# Shaping a nanobody against a MoaD/ThiS family protein

The binder covers a surface made almost entirely of loops on a MoaD/ThiS family protein from Actinomycetota. A phenylalanine and nearby prolines form a hydrophobic patch, bordered by an arginine and by a loop containing an aspartate and adjacent glycines.

Target sequence: MSSALPIGTQIEGVQVRFWAGAKSAAGRSEMVVAPGSAREILAQLRGELGESFYSIAANSSLLLDGGALHDLDRPLFPGSTLEILPPFAGG

Starting nanobody: QVQLVESGGGLVQAGDSLTLSCAASGRTSGMTNIGWFRQHPGKEREFVASIRVSDGRLYYADSVKGRFTISRDDVKNMVYLQMNSLKPEDTAVYYCAALVLPYRGGIPVSEQYWGQGTQVTVSS

Predicted complex (target, then binder):
């Protein structure tokens, strides 16, 4: 029995997953945000997570449901997963 | 390529019901989501309802929950939006939209397709 659903009580939203430097800068591996475009979501994350996070995220590749996302202005479906993958940092 | 064609829009009175249809054709394999957005005059498009294809889960905007029902006929490649208890605030152009993950250059790429839109006008 689940005792509580703290973050999971949001029924409809976009799941954001952070990788590598984006994960470090965000201080977390994931969060759920209100639906919108990727551009709107990144702007929201800029406000919540700060400029140093945004400088990494703005240069990152984005995956939507496992596929490369190039059009940042299209509205995303609820239940989608947006992944933020910073560029390779070297070895 | 995916083509989406909406139909069923029109002028109705508050309290009426209306069913929108979206015919999907072309390469619909690899579709992950299909549903409806709407655009009020002078506003940006907003989400209405959708179906996640992998598990059939349904999503609704809070403003339509309890009044609208989305469904799909996989044999006919049709998606329906049953709109009940219509209000003047539901007046908008309704767009069918689908998200597909085709392979381009050996990797999956997220592509979204839109229909032409169908006007729904609800008079008081």
């Amino acid at each position: 029995m689940s005792s509580a659903l703290p973050i999971g009580t949001q029924i409809e939203g976009v799941q954001v997953r952070f990788w590598a430097g984006a994960k470090s800068a965000a201080g977390r591996s994931e969060m759920v945000v209100a639906p919108g475009s990727a551009r709107e979501i990144l702007a929201q994350l800029r406000g919540e997570l700060g400029e140093s996070f945004y400088s990494i995220a703005a240069n990152s590749s984005l995956l939507l449901d496992g596929g490369a996302l190039h059009d940042l202005d299209r509205p995303l479906f609820p239940g989608s997963t947006l992944e933020i993958l910073p560029p390779f940092a070297g070895g | 390529q995916v083509q989406l064609v909406e139909s069923g829009g029109g002028l109705v009175q508050a309290g009426d019901s209306l069913t929108l249809s979206c015919a999907a054709s072309g390469r619909t394999s690899g579709m992950t989501n299909i549903g409806w957005f709407r655009q009020h005059p002078g506003k940006e498009r907003e989400f209405v309802a959708s179906i996640r294809v992998s598990d059939g889960r349904l999503y609704y905007a809070d403003s339509v929950k309890g009044r609208f029902t989305i469904s799909r006929d996989d044999v006919k490649n049709m998606v329906y939006l049953q709109m009940n208890s219509l209000k003047p605030e539901d007046t908008a152009v309704y767009y069918c939209a689908a998200l597909v993950l085709p392979y381009r250059g050996g990797i999956p790429v997220s592509e979204q397709y839109w229909g032409q839109g169908t006007q729904v006008t609800v008079s008081s």

Numbering is sequential along each chain and follows no antibody scheme. Every structure and binding judgment here comes from computation, not from experiment.

At the start, binder Asn33, Phe37, Ser50 and Leu99 surround target Phe77. The binder's CDR2 loop meets target Pro78 and Gly79, while CDR3 pairs its backbone with target Ala68 and reaches target Arg74. Each round edits the running best, initially this design, and is compared with it.

## The hydrophobic patch and its rim

Round 1 makes the edit E111W in CDR3, where the glutamate only grazes target Arg74. The result is a large predicted loss. The variant cannot be placed reliably on the target, so no contacts are available to explain it.

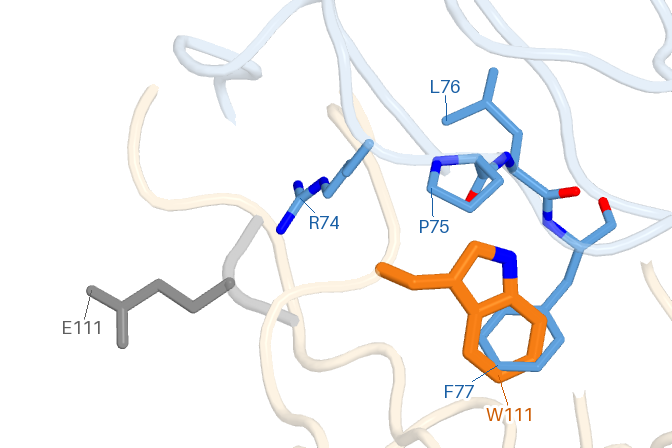
E111W overlaid on the earlier pose, with the old side chain gray, the new one orange, and target Arg74, Pro75, Leu76 and Phe77 blue. The close-ups each come from a single predicted structure, whose polar contacts are dashed; some don't hold up in repeat predictions, and the text doesn't count them.

In round 2, G35S adds a side chain to a CDR1 glycine lying just within reach of target Phe77. The variant is far inferior by the score. Ser35 rests against the ring, but binder Ser50 leaves it, and hydrogen bonds to target Asp65 and Gly79 give way to bonds with the target's Pro78 backbone. Even a small side chain here seems to displace its neighbors.

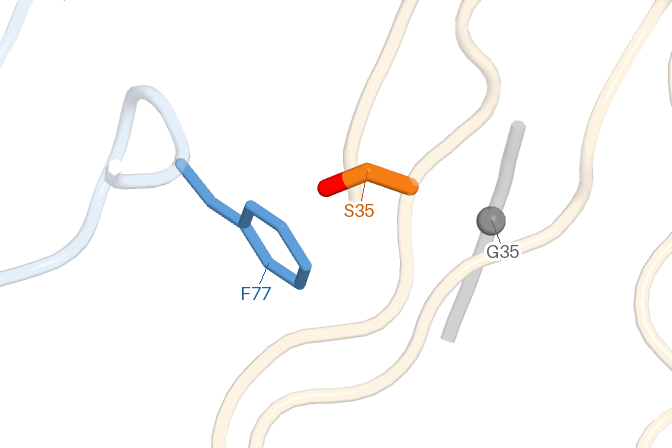
G35S beside target Phe77.

Round 3 tries A97F at a CDR3 alanine that also brushes target Phe77. It is predicted to destabilize the complex severely. No dependable pose emerges, and crowding by the added ring is only a possible cause.

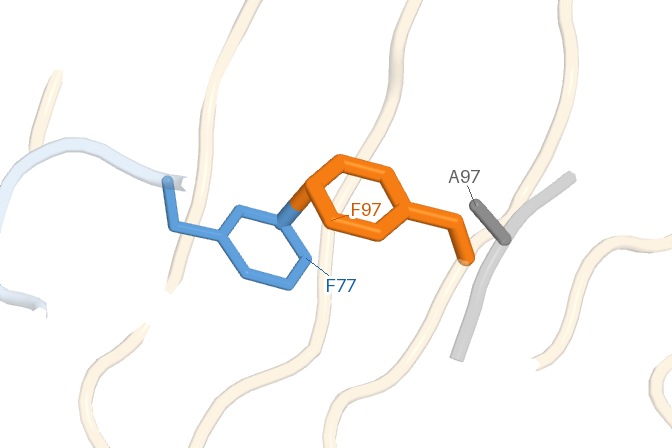
A97F with target Phe77.

Round 4 combines Y59L in CDR2 with L99I in CDR3. The tyrosine lies against target Glu12, Pro78 and Gly79, and the leucine against target Leu64 and Phe77. The prediction hardly changes, and neither edit is kept. Leu59 contacts target Ile11 and Pro78, and Ile99 keeps the leucine's partners, although binder Ser110 loses its hydrogen bonds to target Arg74. Preserved hydrophobic contact may explain the tolerance.

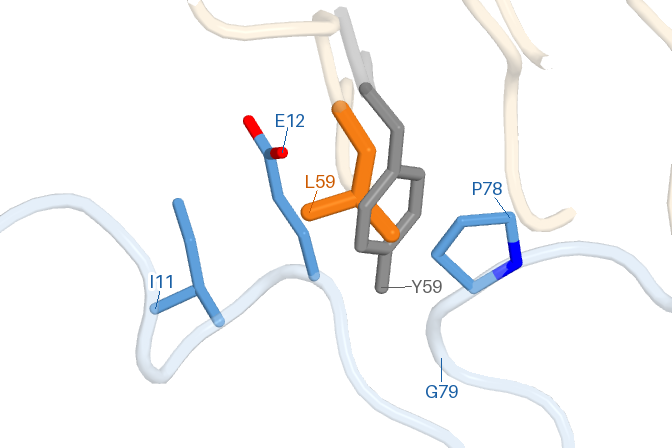
Y59L among target Ile11, Glu12, Pro78 and Gly79.

## Around the target's arginine

Round 5 introduces S110D in CDR3. The serine touches target Leu64 and Leu69, pairs backbones with target Ala68, and hydrogen-bonds to target Arg74. A large predicted loss follows. Asp110 forms a salt bridge with that arginine but gives up the serine's other contacts, suggesting that an ion pair cannot replace a close fit against the loop.

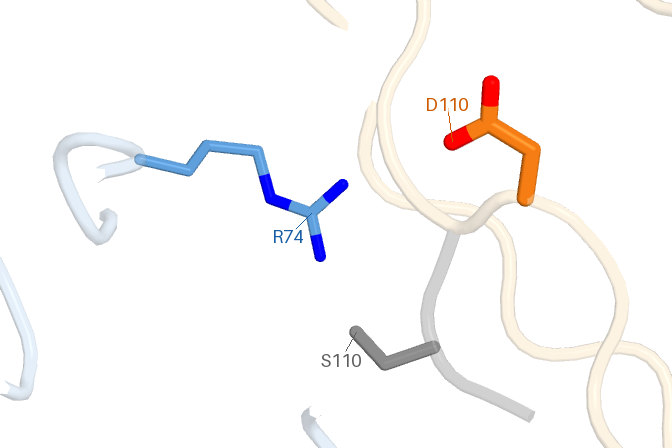
S110D and target Arg74, with the old binder overlaid on the new pose.

Round 6 makes the CDR3 edits L101D and Q112D. The leucine leans on target Asp65, while the glutamine lies along target Arg74 and bonds to the target's Pro75 backbone. Together they are far inferior by the score. Asp112 gains a salt bridge to the arginine but loses the backbone bond, and Asp101 has no lasting partner. Either the lost bond or repulsion from target Asp65 could contribute.

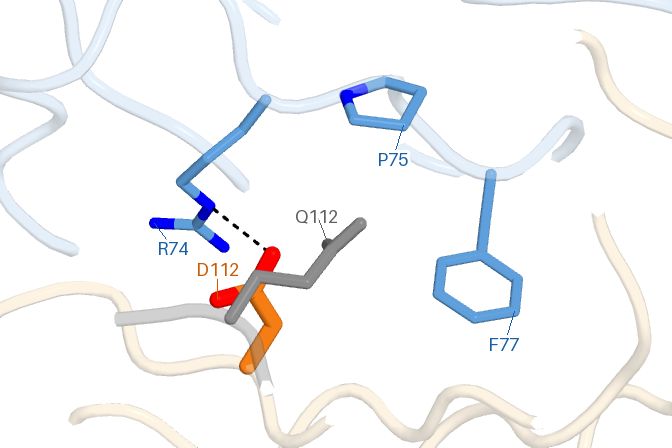
Q112D near target Arg74, Pro75 and Phe77.

In round 7, R57F in CDR2 accompanies E111Y in CDR3, replacing residues that skim target Ile11 and Arg74, respectively. The pair is predicted to destabilize the complex greatly, and the pose becomes uncertain. This echoes the earlier aromatic at binder position 111, though the two edits cannot be separated.

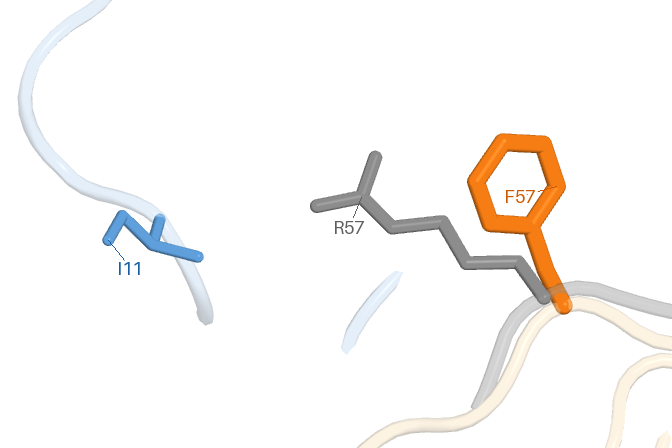
R57F overlaid on the earlier pose beside target Ile11.

Round 8 tests S110Y, replacing the serine that bonds to target Ala68 and Arg74. The outcome is a predicted loss, smaller than with aspartate. Tyr110 still contacts target Leu64 and Leu69 but lacks the serine's hydrogen bonds. The retained packing may soften the penalty.

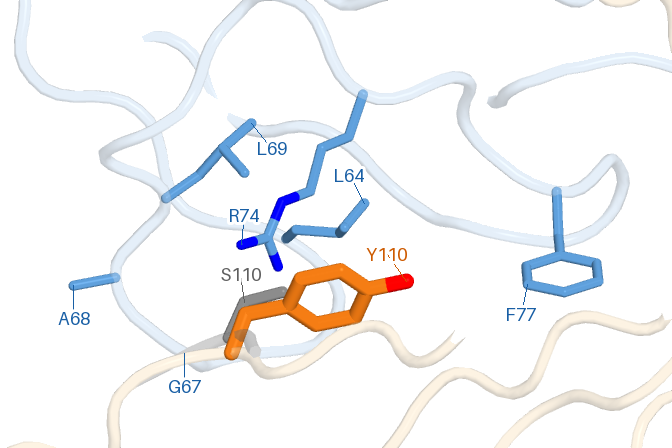
S110Y with target Leu64, Ala68, Leu69 and Arg74.

## Along the aspartate and glycine loop

Round 9 pairs T32H in CDR1 with V109W in CDR3. The threonine lightly touches target Asp65, as the valine does target Gly67, Ala68 and His70. By the score, this variant is inferior. His32 now presses on target Asp65 and Trp109 on target Ala68, but binder Asn33 loses its bond to the aspartate. The added packing may not repay that disturbance.

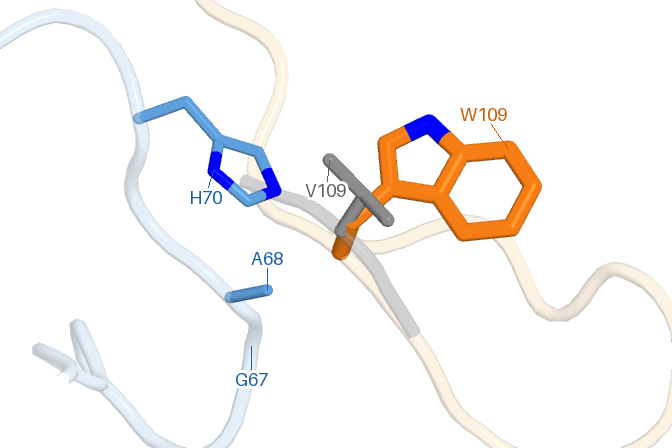
V109W beside target Gly67, Ala68 and His70.

In round 10, P108L replaces a CDR3 proline that rests on target Gly67 and pairs backbones with target Ala68. The result is essentially a tie, so proline stays. Leu108 loses the glycine contact but retains the backbone bond, which appears to matter more than the ring.

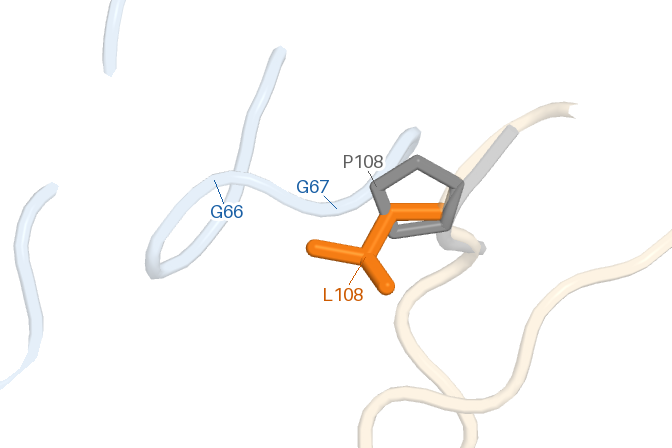
P108L near target Gly66 and Gly67.

Round 11 joins A97L, at the fringe of target Phe77, with L101K, where leucine contacts target Asp65. The combination brings a predicted loss. Leu97 meets target Pro75 and Phe77, and Lys101 bonds to the target's Asp65 backbone and touches its Gly67. Binder Ser110 trades its bonds to target Arg74 for bonds to the target backbone, so CDR3 may be seated less favorably despite the new contacts.

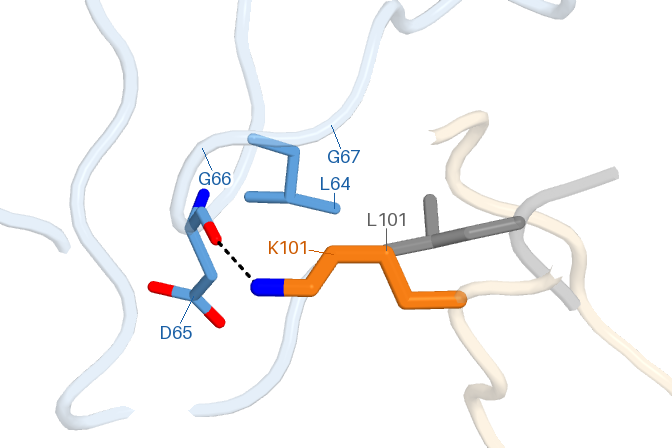
L101K alongside target Leu64, Asp65, Gly66 and Gly67.

## Between the loop and the phenylalanine

Round 12 makes I34M in CDR1, where isoleucine has only marginal contact with target Phe77. The predicted effect is neutral, and the edit is dropped. Methionine remains equally peripheral, which probably explains the indifference.

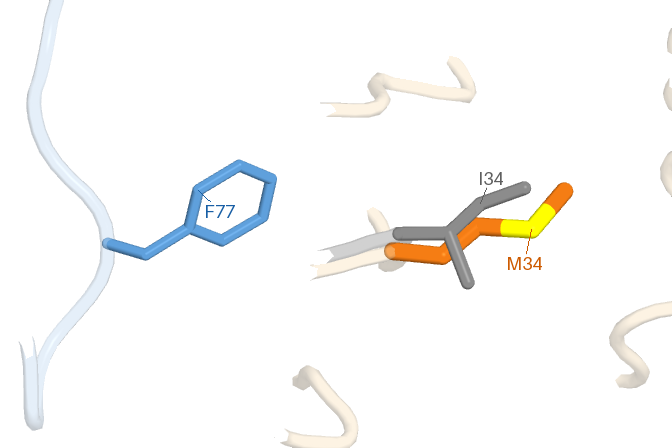
I34M near target Phe77.

With S110E, round 13 again replaces the serine held between the target's Ala68 backbone and Arg74. The predicted loss is large. Glu110 sits near the like-charged target Asp65, and binder Asn33, Arg52 and Leu101 lose contacts. Repulsion may add to the damage, but what all three replacements share is the loss of serine's hydrogen bonds.

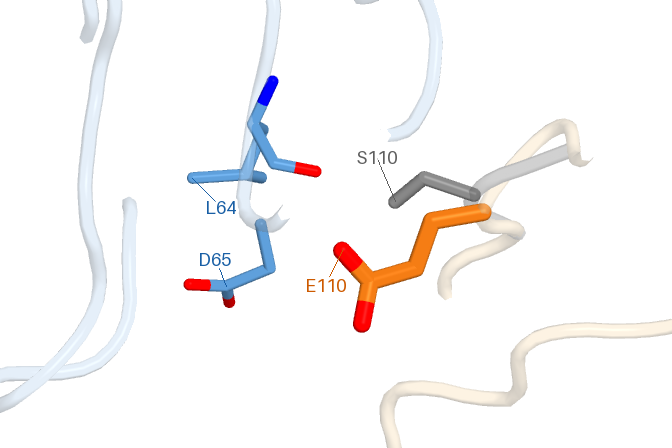
S110E with target Leu64 and Asp65, the old binder overlaid on the new pose.

Round 14 combines N33Q in CDR1 with R57K in CDR2. The asparagine bonds to target Asp65 and lies against target Phe77, while the arginine grazes target Ile11. The variant is superior by the score and becomes the running best, carrying both edits forward. Each new residue keeps its predecessor's partners, but binder Thr32 and Leu99 now pack against target Asp65 in place of binder Leu101. The longer glutamine may let the loops settle better, although a contribution from Lys57 cannot be excluded.

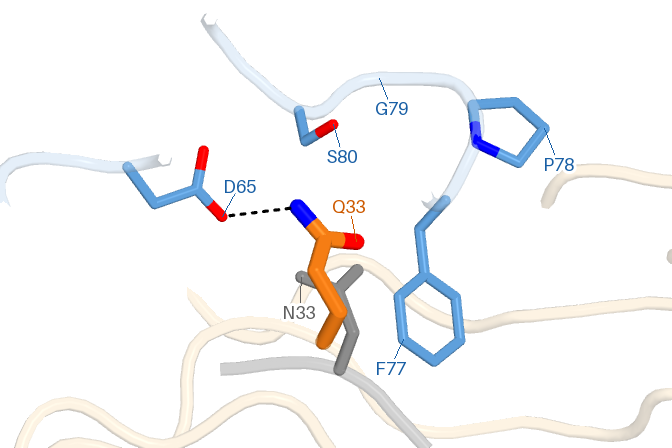
N33Q among target Asp65, Phe77, Pro78, Gly79 and Ser80.

Round 15 applies V109F to the valine loosely adjoining target Gly67, Ala68 and His70. It is predicted to destabilize the complex. Phe109 lies against the alanine and histidine with nothing lost elsewhere, so the contacts do not explain the result.

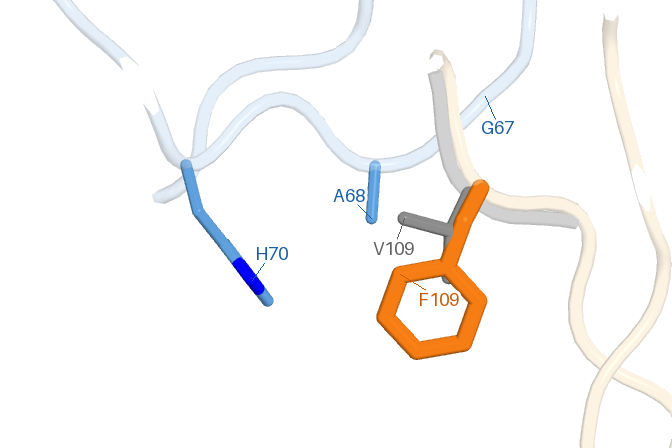
V109F with target Gly67, Ala68 and His70.

In round 16, L99D puts a charge where leucine contacts target Leu64, Asp65 and Phe77. This yields a predicted gain, and the edit joins the running best. Asp99 stays against the phenylalanine and forms a salt bridge with target Arg74, while binder Gln33 gains a hydrogen bond to target Ser80. These additions apparently outweigh the nearby negative charge of target Asp65 and that residue's lost bond to binder Thr32. Unlike the earlier salt bridges, this one leaves the hydrogen bonds of binder Ser110 and Gln112 intact.

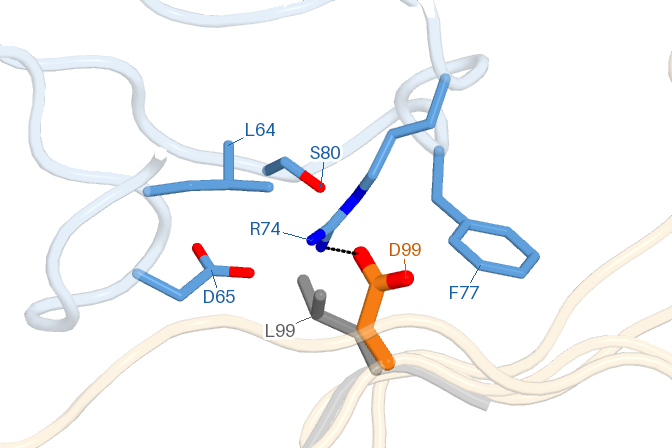
L99D among target Leu64, Asp65, Arg74, Phe77 and Ser80.

Round 17 tests S50M at a CDR2 serine that flanks target Phe77. The variant proves inferior by the score. Met50 keeps that contact and binder Phe47 joins it, but binder Thr32 parts from target Asp65. Bulk on one side of the ring may loosen the other.

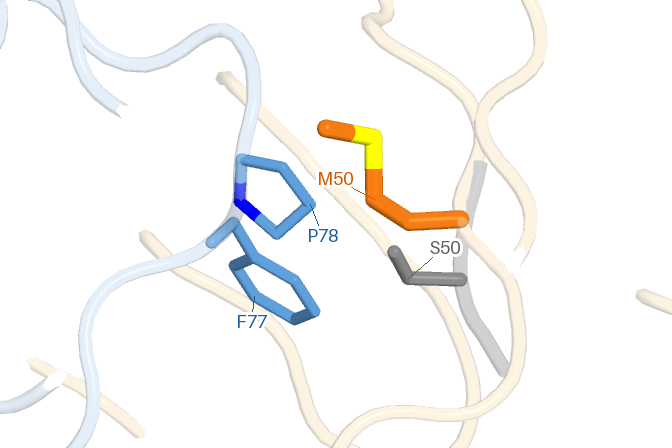
S50M beside target Phe77 and Pro78.

Round 18 makes L101E, at a leucine now only loosely touching target Leu64, Asp65 and Gly67. The prediction stays level, and leucine is retained. Glu101 contacts the aspartate and bonds to the glycine's backbone, a benefit that like-charge repulsion may cancel.

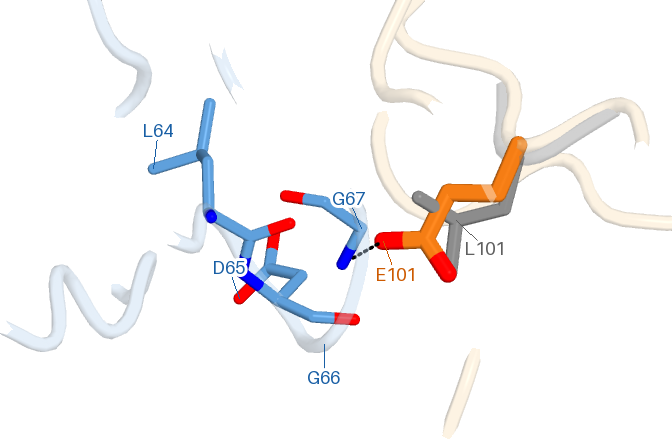
L101E along target Leu64, Asp65, Gly66 and Gly67.

Round 19 combines I34W and G35Y, at CDR1 residues that both skirt target Phe77. The pair produces a large predicted loss. Tyr35 meets the ring and Trp34 has no persistent partner, while binder Gln33 loses target Asp65 and Phe77 and binder Phe37 loses target Pro75. As with G35S, filling the glycine's space probably displaces neighbors, though the tryptophan may share responsibility.

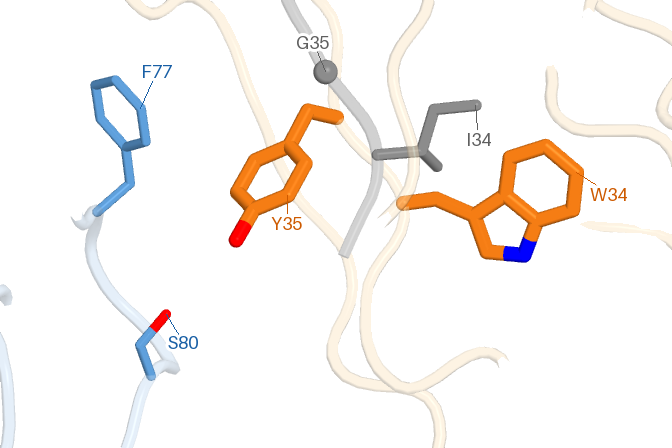
G35Y and I34W with target Phe77 and Ser80.

## The interface as a whole

The best design overall carries N33Q, R57K and L99D. It is far superior to the start by the score, and its interface is predicted with confidence.

Final sequence: QVQLVESGGGLVQAGDSLTLSCAASGRTSGMTQIGWFRQHPGKEREFVASIRVSDGKLYYADSVKGRFTISRDDVKNMVYLQMNSLKPEDTAVYYCAADVLPYRGGIPVSEQYWGQGTQVTVSS

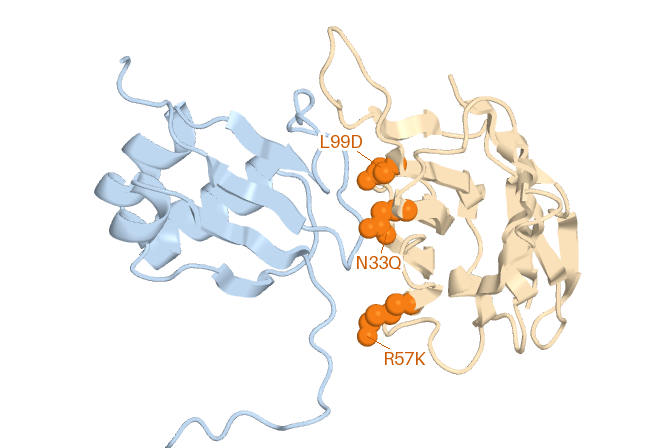
The final complex, with the target pale blue, the binder pale orange, and side chains that differ from the start as orange spheres.

The predictions favor a binder that covers the target's Pro75, Phe77 and Pro78 with the aromatic residues Phe37, Phe47, Tyr59 and Trp114, while keeping glycine at position 35 and a small residue at 50. Around this patch they favor precisely placed polar groups. Binder Gln33 links target Asp65 and Ser80, binder Asp99 pairs with target Arg74, and binder Arg52 and Gln112 bond to the target backbone. In CDR3, binder positions 108 and 110 pair backbones with target Ala68. The former accepts proline or leucine, whereas the latter prefers serine to every replacement tried.

The predictions disfavor acids at binder position 110 and salt bridges gained at the cost of existing backbone bonds. Variants with aromatics at binder positions 35, 97, 109 or 111 all fare worse, whether alone or with other edits, so a light contact on this surface is poor evidence that a larger side chain will help.